Researcher: The target is large ribosomal subunit protein mL53 from Saccharomycetales: MITKYFTSAIVRMPPAGHAAKLARVFLAQIPPRQRTDIDVQFKLLNPTETAVPEIKVKFKDGTLLDVDPLTTSTREMVETFDRHSRKLQVEDALKE

The starting nanobody, numbered sequentially, is: EVQLVESGGGLVQAGGSLRLSCVASGIDVRYSGLAWYRQPPGNERDWVATIFDESIQYADSVKGRFTVSRDNAKNTLYLQMNSLEPEDTATYYCWDFMNDIWGQGTLVTVSS

Predicted structure:
């Protein structure tokens, strides 16, 4: 997962299930060195909370993208964010 | 392998203080996502606090009384519990929510 162009992320993780597993994979793919550069707003949901699981990313160009953690596969999540990161990577290269 | 070992539980009178420790191995507490949960007798585990990077969140029931900290040199997570009430009686667990690993717990009993 290309995280260079993330500015912030919202992660609302349930304690168990597919959405919890997906949230773990998302967080694990952020390199430790970038954890200070990306504002990750993390919340662990209680089983009794009405809030839904959420993974949302804000990019350096102000774009907001999210995935549905209940239904999205790891591959789909990575492709969703990488598609926009590759767009920004091309734009960076053209500024040289 | 990831392991978490809680300690520091015991019997304390209401209004007292206690510090719990969670010693980690197989992970670095600086870069881990960790949480404190508690299980009152006969009840489900309830969330107490979460630490992720520089972000620390507390349950409303413990705000202002409990403090989470890390000692990176000892690879240890702490829970400082002040102004303890009988309702704080529970087995306290440390959880690495990134690896889904729980400690075995430490019992805290607060007497009136």
């Amino acid at each position: 997962m290309i995280t260079k162009y993330f500015t912030s992320a919202i992660v609302r993780m349930p304690p168990a299930g597919h959405a919890a597993k997906l949230a773990r994979v998302f967080l694990a793919q952020i390199p430790p060195r970038q954890r200070t550069d990306i504002d990750v707003q993390f919340k662990l949901l209680n089983p009794t909370e009405t809030a839904v699981p959420e993974i949302k990313v804000k990019f350096k160009d102000g774009t907001l993208l999210d995935v549905d953690p209940l239904t999205t596969s790891t591959r789909e999540m990575v492709e969703t964010f990488d598609r926009h990161s590759r767009k920004l990577q091309v734009e960076d290269a053209l500024k040289e | 392998e990831v392991q978490l070992v809680e300690s520091g539980g015991g019997l304390v009178q209401a209004g007292g203080s206690l510090r719990l420790s969670c010693v980690a191995s197989g992970i670095d507490v600086r870069y881990s996502g960790l949480a404190w949960y508690r299980q009152p007798p006969g009840n489900e585990r309830d969330w107490v606090a979460t630490i992720f990077d520089e972000s620390i969140q507390y349950a409303d029931s413990v705000k202002g009384r409990f403090t989470v900290s890390r000692d990176n040199a000892k690879n240890t997570l702490y829970l400082q519990m002040n102004s303890l009430e009988p309702e704080d009686t529970a087995t306290y667990y440390c959880w690495d929510f990134m690896n889904d690993i729980w400690g075995q717990g430490t019992l805290v009993t607060v007497s009136s």

Modeller: All structures and binding effects here, however plausible, are computed rather than measured.

Researcher: The first step changes binder phenylalanine 52 to glutamate and tryptophan 95 to tyrosine. Phe52, in CDR2, rests against target Leu27, Arg35, Val40 and Phe42; Trp95, in CDR3, against target Pro15 and Leu44. How would this change the interaction?

Modeller: It is predicted to weaken it. No reliable pose emerges. A charge among greasy side chains may be costly, but the edits can't be separated.

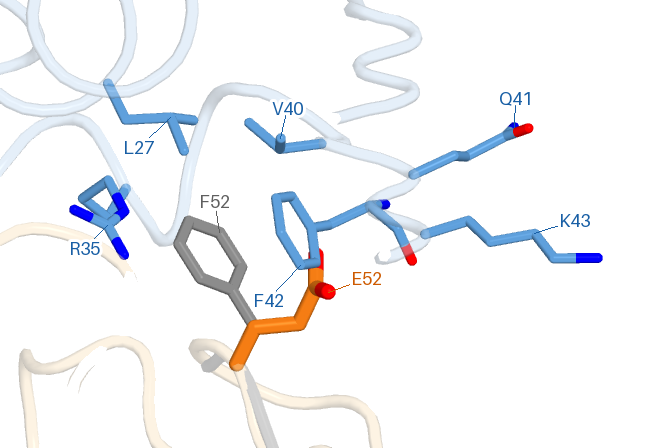
Glu52 overlaid on the parent's pose near target Leu27, Val40 and Phe42; close-ups show old side chains gray, new ones orange and target residues blue. These views use one predicted model apiece and draw its polar contacts as dashes; the text counts only contacts that most of the models share.

Researcher: Would phenylalanine 52 to tyrosine, with tyrosine 31 to asparagine, raise or lower binding? Tyr31, in CDR1, only grazes target Pro32 and Arg35.

Modeller: Lower it, most likely. The placement is uncertain. The added hydroxyl may suit that nonpolar patch poorly, though Asn31 could contribute.

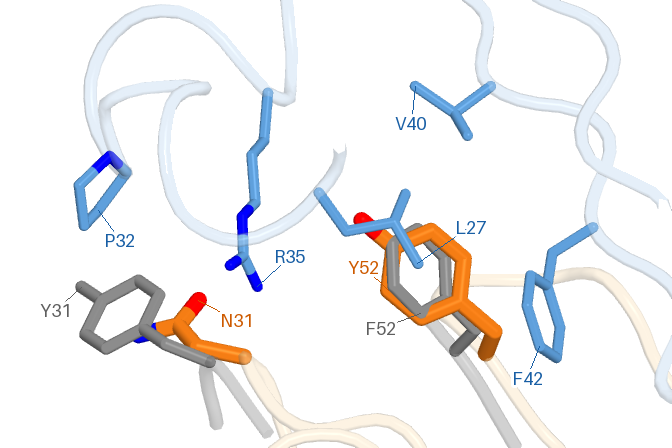
Tyr52 and Asn31 with target Leu27, Pro32, Arg35 and Phe42.

Researcher: What's the verdict on phenylalanine 52 to tyrosine with glutamine replacing phenylalanine 97? Phe97, in CDR3, contacts target Met13 and Phe42, and its backbone hydrogen-bonds to target Arg24.

Modeller: Unfavourable, with weaker predicted binding. Again the pose is unresolved. Both edits add polarity beside the target's Phe42, a possible cause.

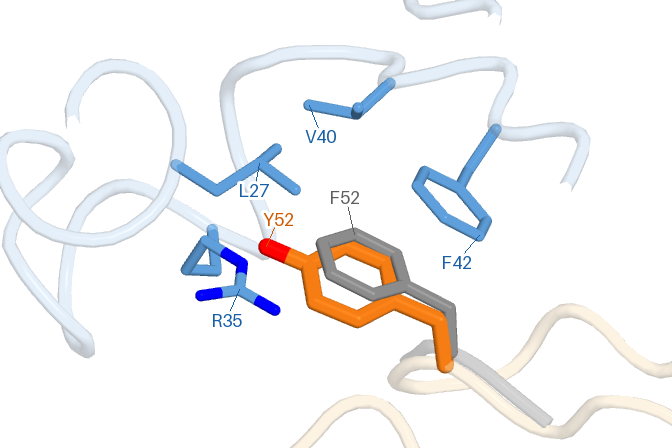
Tyr52 overlaid on the parent's pose near target Leu27, Val40 and Phe42.

Researcher: Characterise the outcome of phenylalanine 52 to aspartate and phenylalanine 97 to leucine, replacing both those rings.

Modeller: Impaired binding is predicted, with no dependable pose. Leucine stays greasy, so the charged aspartate is the likelier suspect, though untested alone.

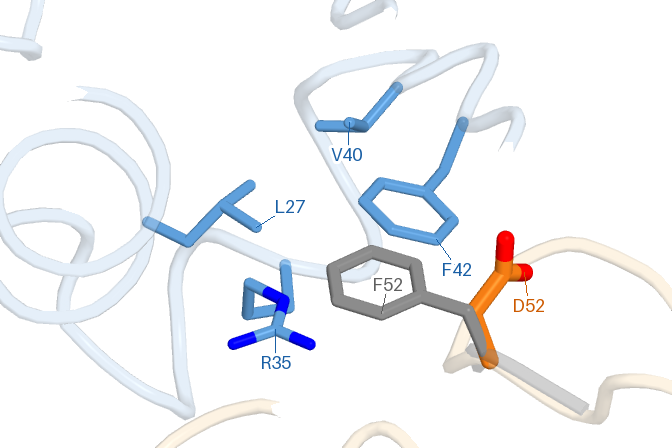
Asp52 overlaid on the parent's pose near target Leu27, Val40 and Phe42.

Researcher: Can glutamate 54 to lysine and serine 55 to asparagine be regarded as beneficial? Neither original CDR2 residue touches the target consistently.

Modeller: Yes, they are predicted to help, and this becomes the parent. Asn55 hydrogen-bonds to the backbone of target Val40 and Phe42, its longer amide apparently reaching a strand that serine misses. Lys54 makes no lasting contact, though its charge could matter.

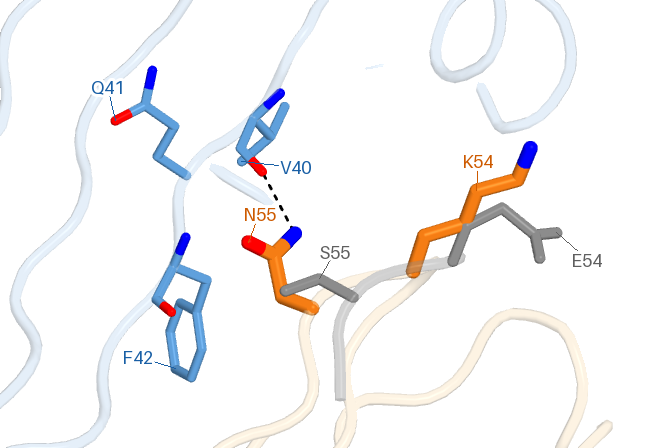
Asn55 and Lys54 with target Val40, Gln41 and Phe42.

Researcher: How would phenylalanine 52 to asparagine and aspartate 53 to phenylalanine change the interaction? Asp53 forms a salt bridge with target Arg35.

Modeller: They likely wouldn't change it, so the parent stays. The pose shifts: Phe53 covers target Leu27, Arg35 and Val40, Asn52 bonds to target Val40's backbone, and Lys54 reaches target Thr36 and Asp37. Binder Asn55 and Gln57 lose their hydrogen bonds to the strand, perhaps cancelling those gains.

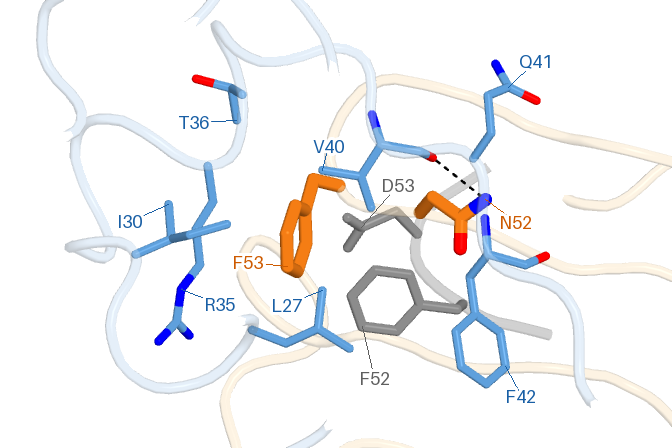
Asn52 and Phe53 with target Leu27, Arg35, Val40 and Phe42.

Researcher: Would phenylalanine 52 to arginine alone, at that same patch, raise or lower binding?

Modeller: Lower it sharply, most likely. No credible pose remains. Arginine would put a positive charge among hydrophobic residues and beside the target's Arg35.

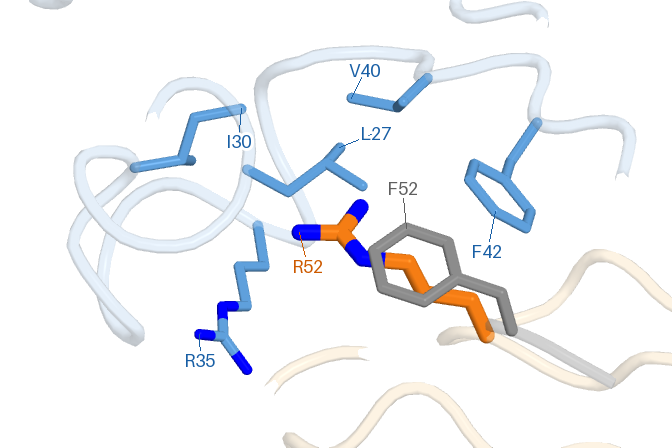
Arg52 with target Leu27, Arg35, Val40 and Phe42.

Researcher: What's the verdict on asparagine 55 to serine and phenylalanine 97 to asparagine? These residues supply the new strand hydrogen bonds and the ring against target Met13 and Phe42.

Modeller: Strongly unfavourable in the prediction, with no settled pose. The starting design docks with Ser55, so losing the ring probably adds to the damage.

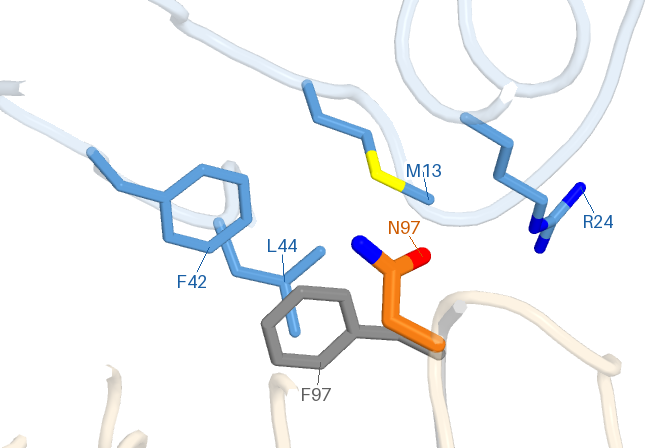
Asn97 overlaid on the parent's pose near target Met13, Arg24 and Phe42.

Researcher: Characterise aspartate 53 to valine, at the Arg35 salt bridge, with phenylalanine 97 to tryptophan.

Modeller: Essentially unchanged predicted binding, so neither is kept. Val53 meets target Arg35 and Thr36. Trp97 keeps the backbone bond and lies against target Leu27 and Phe42, suggesting another aromatic fits. Binder Phe52 loses target Phe42, and Asn55 loses its strand bonds.

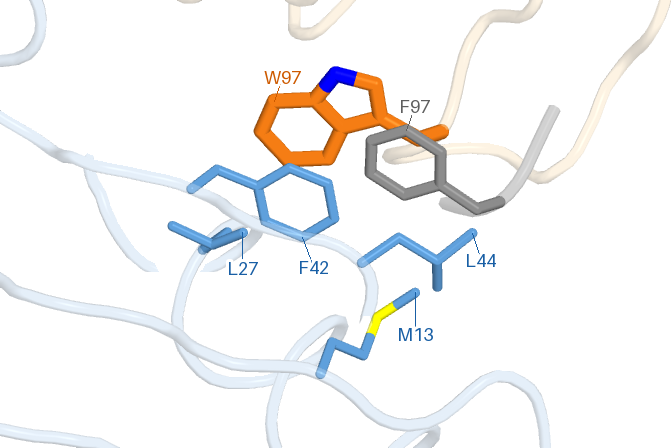
Trp97 with target Met13, Leu27, Phe42 and Leu44.

Researcher: Are tryptophan 95 to glutamine and methionine 98 to alanine beneficial? Trp95 covers target Pro15 and Leu44, and Met98 touches target Leu27.

Modeller: No, they are predicted to be highly detrimental. No trustworthy pose forms, plausibly because CDR3 gives up two hydrophobic contacts at once.

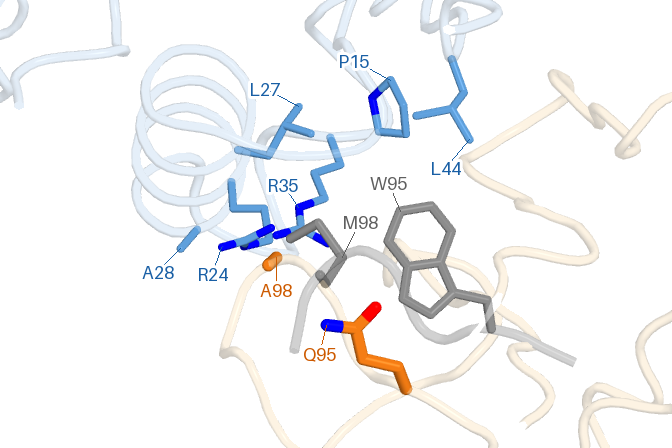
Gln95 and Ala98 with target Pro15, Leu27 and Leu44.

Researcher: How would phenylalanine 52 to leucine and glutamine 57 to aspartate change the interaction? Gln57, in CDR2, bonds to target Phe42's backbone and leans on target Lys43.

Modeller: They should strengthen it, by the prediction, and both carry forward. Leu52 retains target Leu27 and Phe42, while Asp57 forms a salt bridge with target Lys43. Greasy contact plus charge pairing seems sensible, but neither edit is isolated.

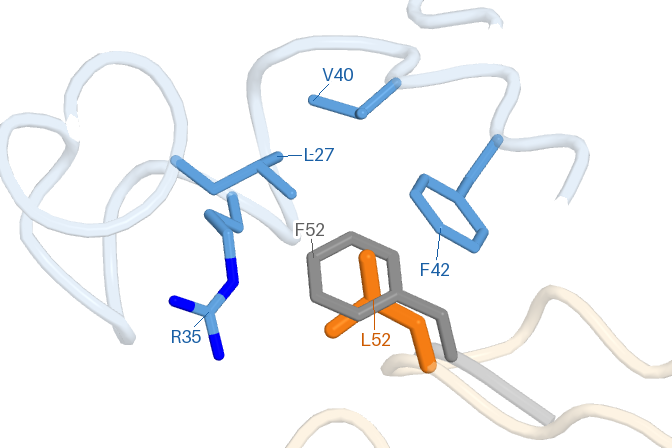
Leu52 with target Leu27, Arg35, Val40 and Phe42.

Researcher: Would asparagine 55 to phenylalanine and aspartate 57 to glutamate raise or lower binding? These hold the target's strand backbone and Lys43, respectively.

Modeller: Lower it greatly, most likely. The pose becomes uncertain. Phenylalanine's ring cannot replace the amide's hydrogen bonds, and the longer glutamate may fit less well.

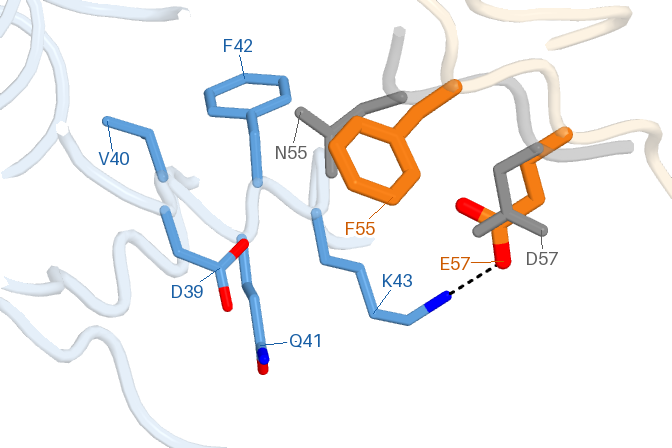
Phe55 and Glu57 with target Val40, Phe42 and Lys43.

Researcher: What's the verdict on aspartate 53 to leucine and aspartate 57 to serine, the partners of target Arg35 and Lys43?

Modeller: Very unfavourable, with much weaker predicted binding. Leu53 touches target Arg35 and Thr36, and Ser57 just brushes target Phe42. Both salt bridges go, binder Leu52 leaves target Leu27, and Asn55 leaves target Phe42. The losses probably accumulate.

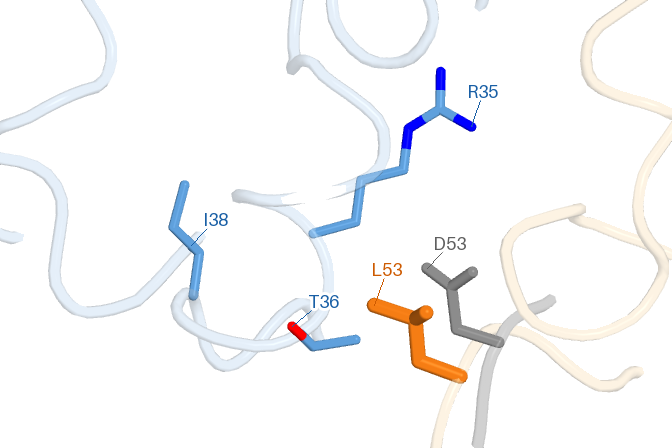
Leu53 with target Arg35, Thr36 and Ile38.

Researcher: Characterise aspartate 53 to tryptophan alone, again replacing target Arg35's partner.

Modeller: Greatly improved predicted binding, making this the parent. Trp53 spans target Leu27, Ile30, Arg35, Ile38 and Val40. Binder Tyr31 gains target Arg35, Leu52 gains target Val40, and Lys54 bonds to target Asp37's backbone, although Asn55 stops leaning on target Phe42. The broad indole apparently fills a hydrophobic hollow beyond valine's or leucine's reach, outweighing the lost salt bridge.

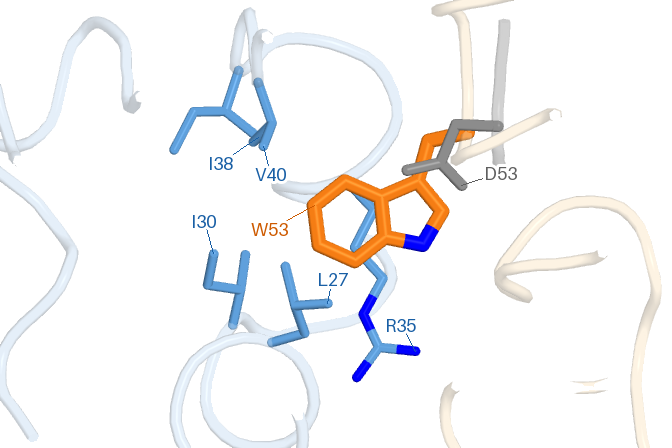
Trp53 with target Leu27, Ile30, Arg35, Ile38 and Val40.

Researcher: Is serine 32 to alanine beneficial? This CDR1 serine has no regular target contact.

Modeller: No, it is predicted to be inconsequential and isn't kept. Alanine makes no lasting contact either.

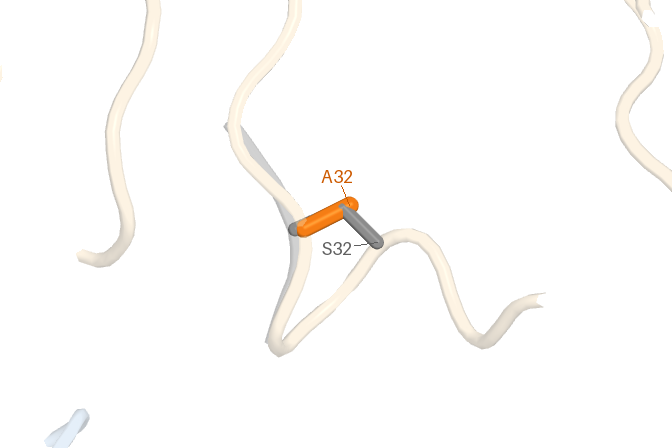
Ala32, with no target residue close enough to draw.

Researcher: How would leucine 52 to proline and tryptophan 95 to tyrosine change the interaction? Leu52 now touches target Leu27, Val40 and Phe42; Trp95 still covers target Pro15 and Leu44.

Modeller: They are expected to weaken it severely. Pro52 keeps only target Val40. Tyr95 bonds to target Arg24 and retains Leu44, but loses Pro15. Binder Trp53, Lys54 and Phe97 also shed contacts, despite small gains elsewhere. Reduced hydrophobic cover and a proline-distorted loop could both contribute.

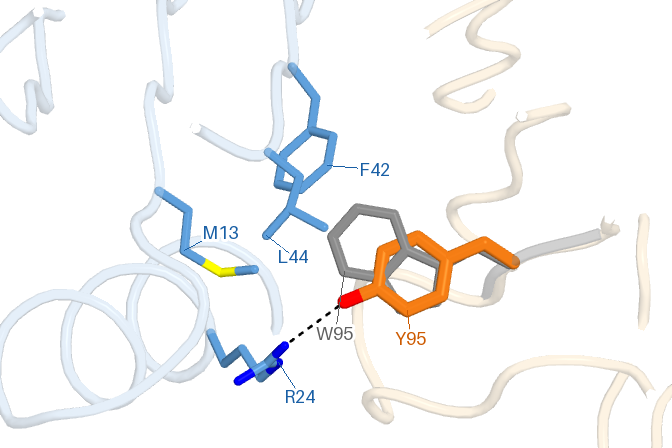
Tyr95 near target Arg24, Phe42 and Leu44, with the parent overlaid on the new pose.

Researcher: Would aspartate 57 to isoleucine and phenylalanine 97 to serine raise or lower binding? Asp57 pairs with target Lys43; Phe97 contacts target Met13, Phe42 and Leu44.

Modeller: Lower it substantially, most likely, with no convincing pose. Every variant with a polar residue at 97 fares poorly, though each carries a second edit.

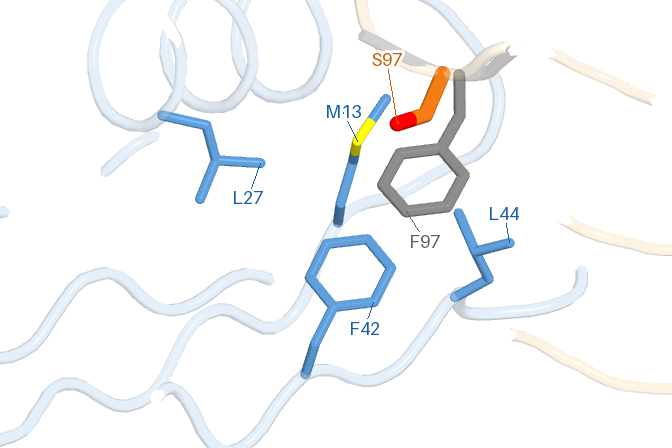
Ser97 overlaid on the parent's pose near target Met13, Phe42 and Leu44.

Researcher: What's the verdict on aspartate 57 to threonine alone, at that Lys43 salt bridge?

Modeller: Neutral. Predicted binding is about unchanged, so Asp57 stays. Thr57 has no consistent contact, suggesting the salt bridge adds little in this parent.

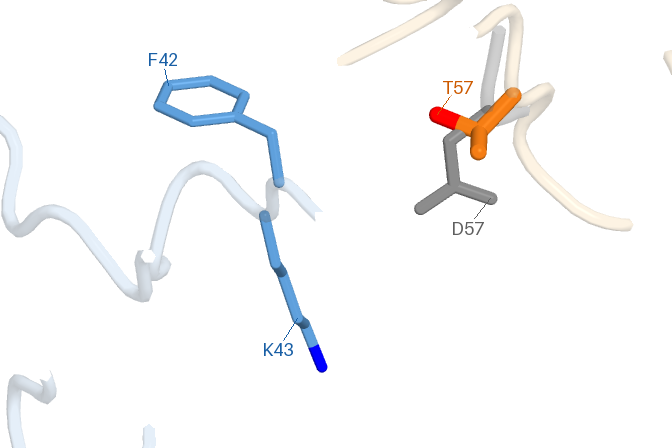
Thr57 with target Phe42 and Lys43.

Researcher: Which design is best overall?

Modeller: The one carrying Leu52, Trp53, Lys54, Asn55 and Asp57. Its modelled interface is confident, and it is predicted to bind far better than the start: EVQLVESGGGLVQAGGSLRLSCVASGIDVRYSGLAWYRQPPGNERDWVATILWKNIDYADSVKGRFTVSRDNAKNTLYLQMNSLEPEDTATYYCWDFMNDIWGQGTLVTVSS

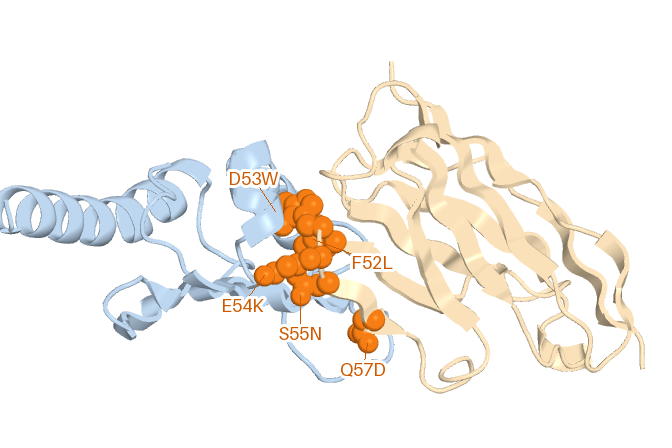
The final complex, target pale blue and binder pale orange, with changed side chains as orange spheres.

Researcher: What does this target want from a binder?

Modeller: The predictions favour broad hydrophobic cover. Tryptophan at binder position 53, between the target's helices and strand, has the clearest support. Beside it, leucine or phenylalanine at 52 covers target Leu27, Val40 and Phe42. CDR3 appears to need Trp95 over target Pro15 and Leu44 and an aromatic at 97 against target Phe42, with Met98 touching target Leu27.

Around that core, binder Tyr31 lies against target Arg35, Lys54 bonds to target Asp37's backbone, and Asp100 pairs with target Arg24. Asn55 arrives with a predicted gain, though it isn't among the final design's main contacts, and position 57 accepts aspartate or threonine.

The predictions discourage charge at 52 and, on evidence from paired edits only, tyrosine or proline there, a bulky ring at 55, smaller residues at 95 and polar ones at 97.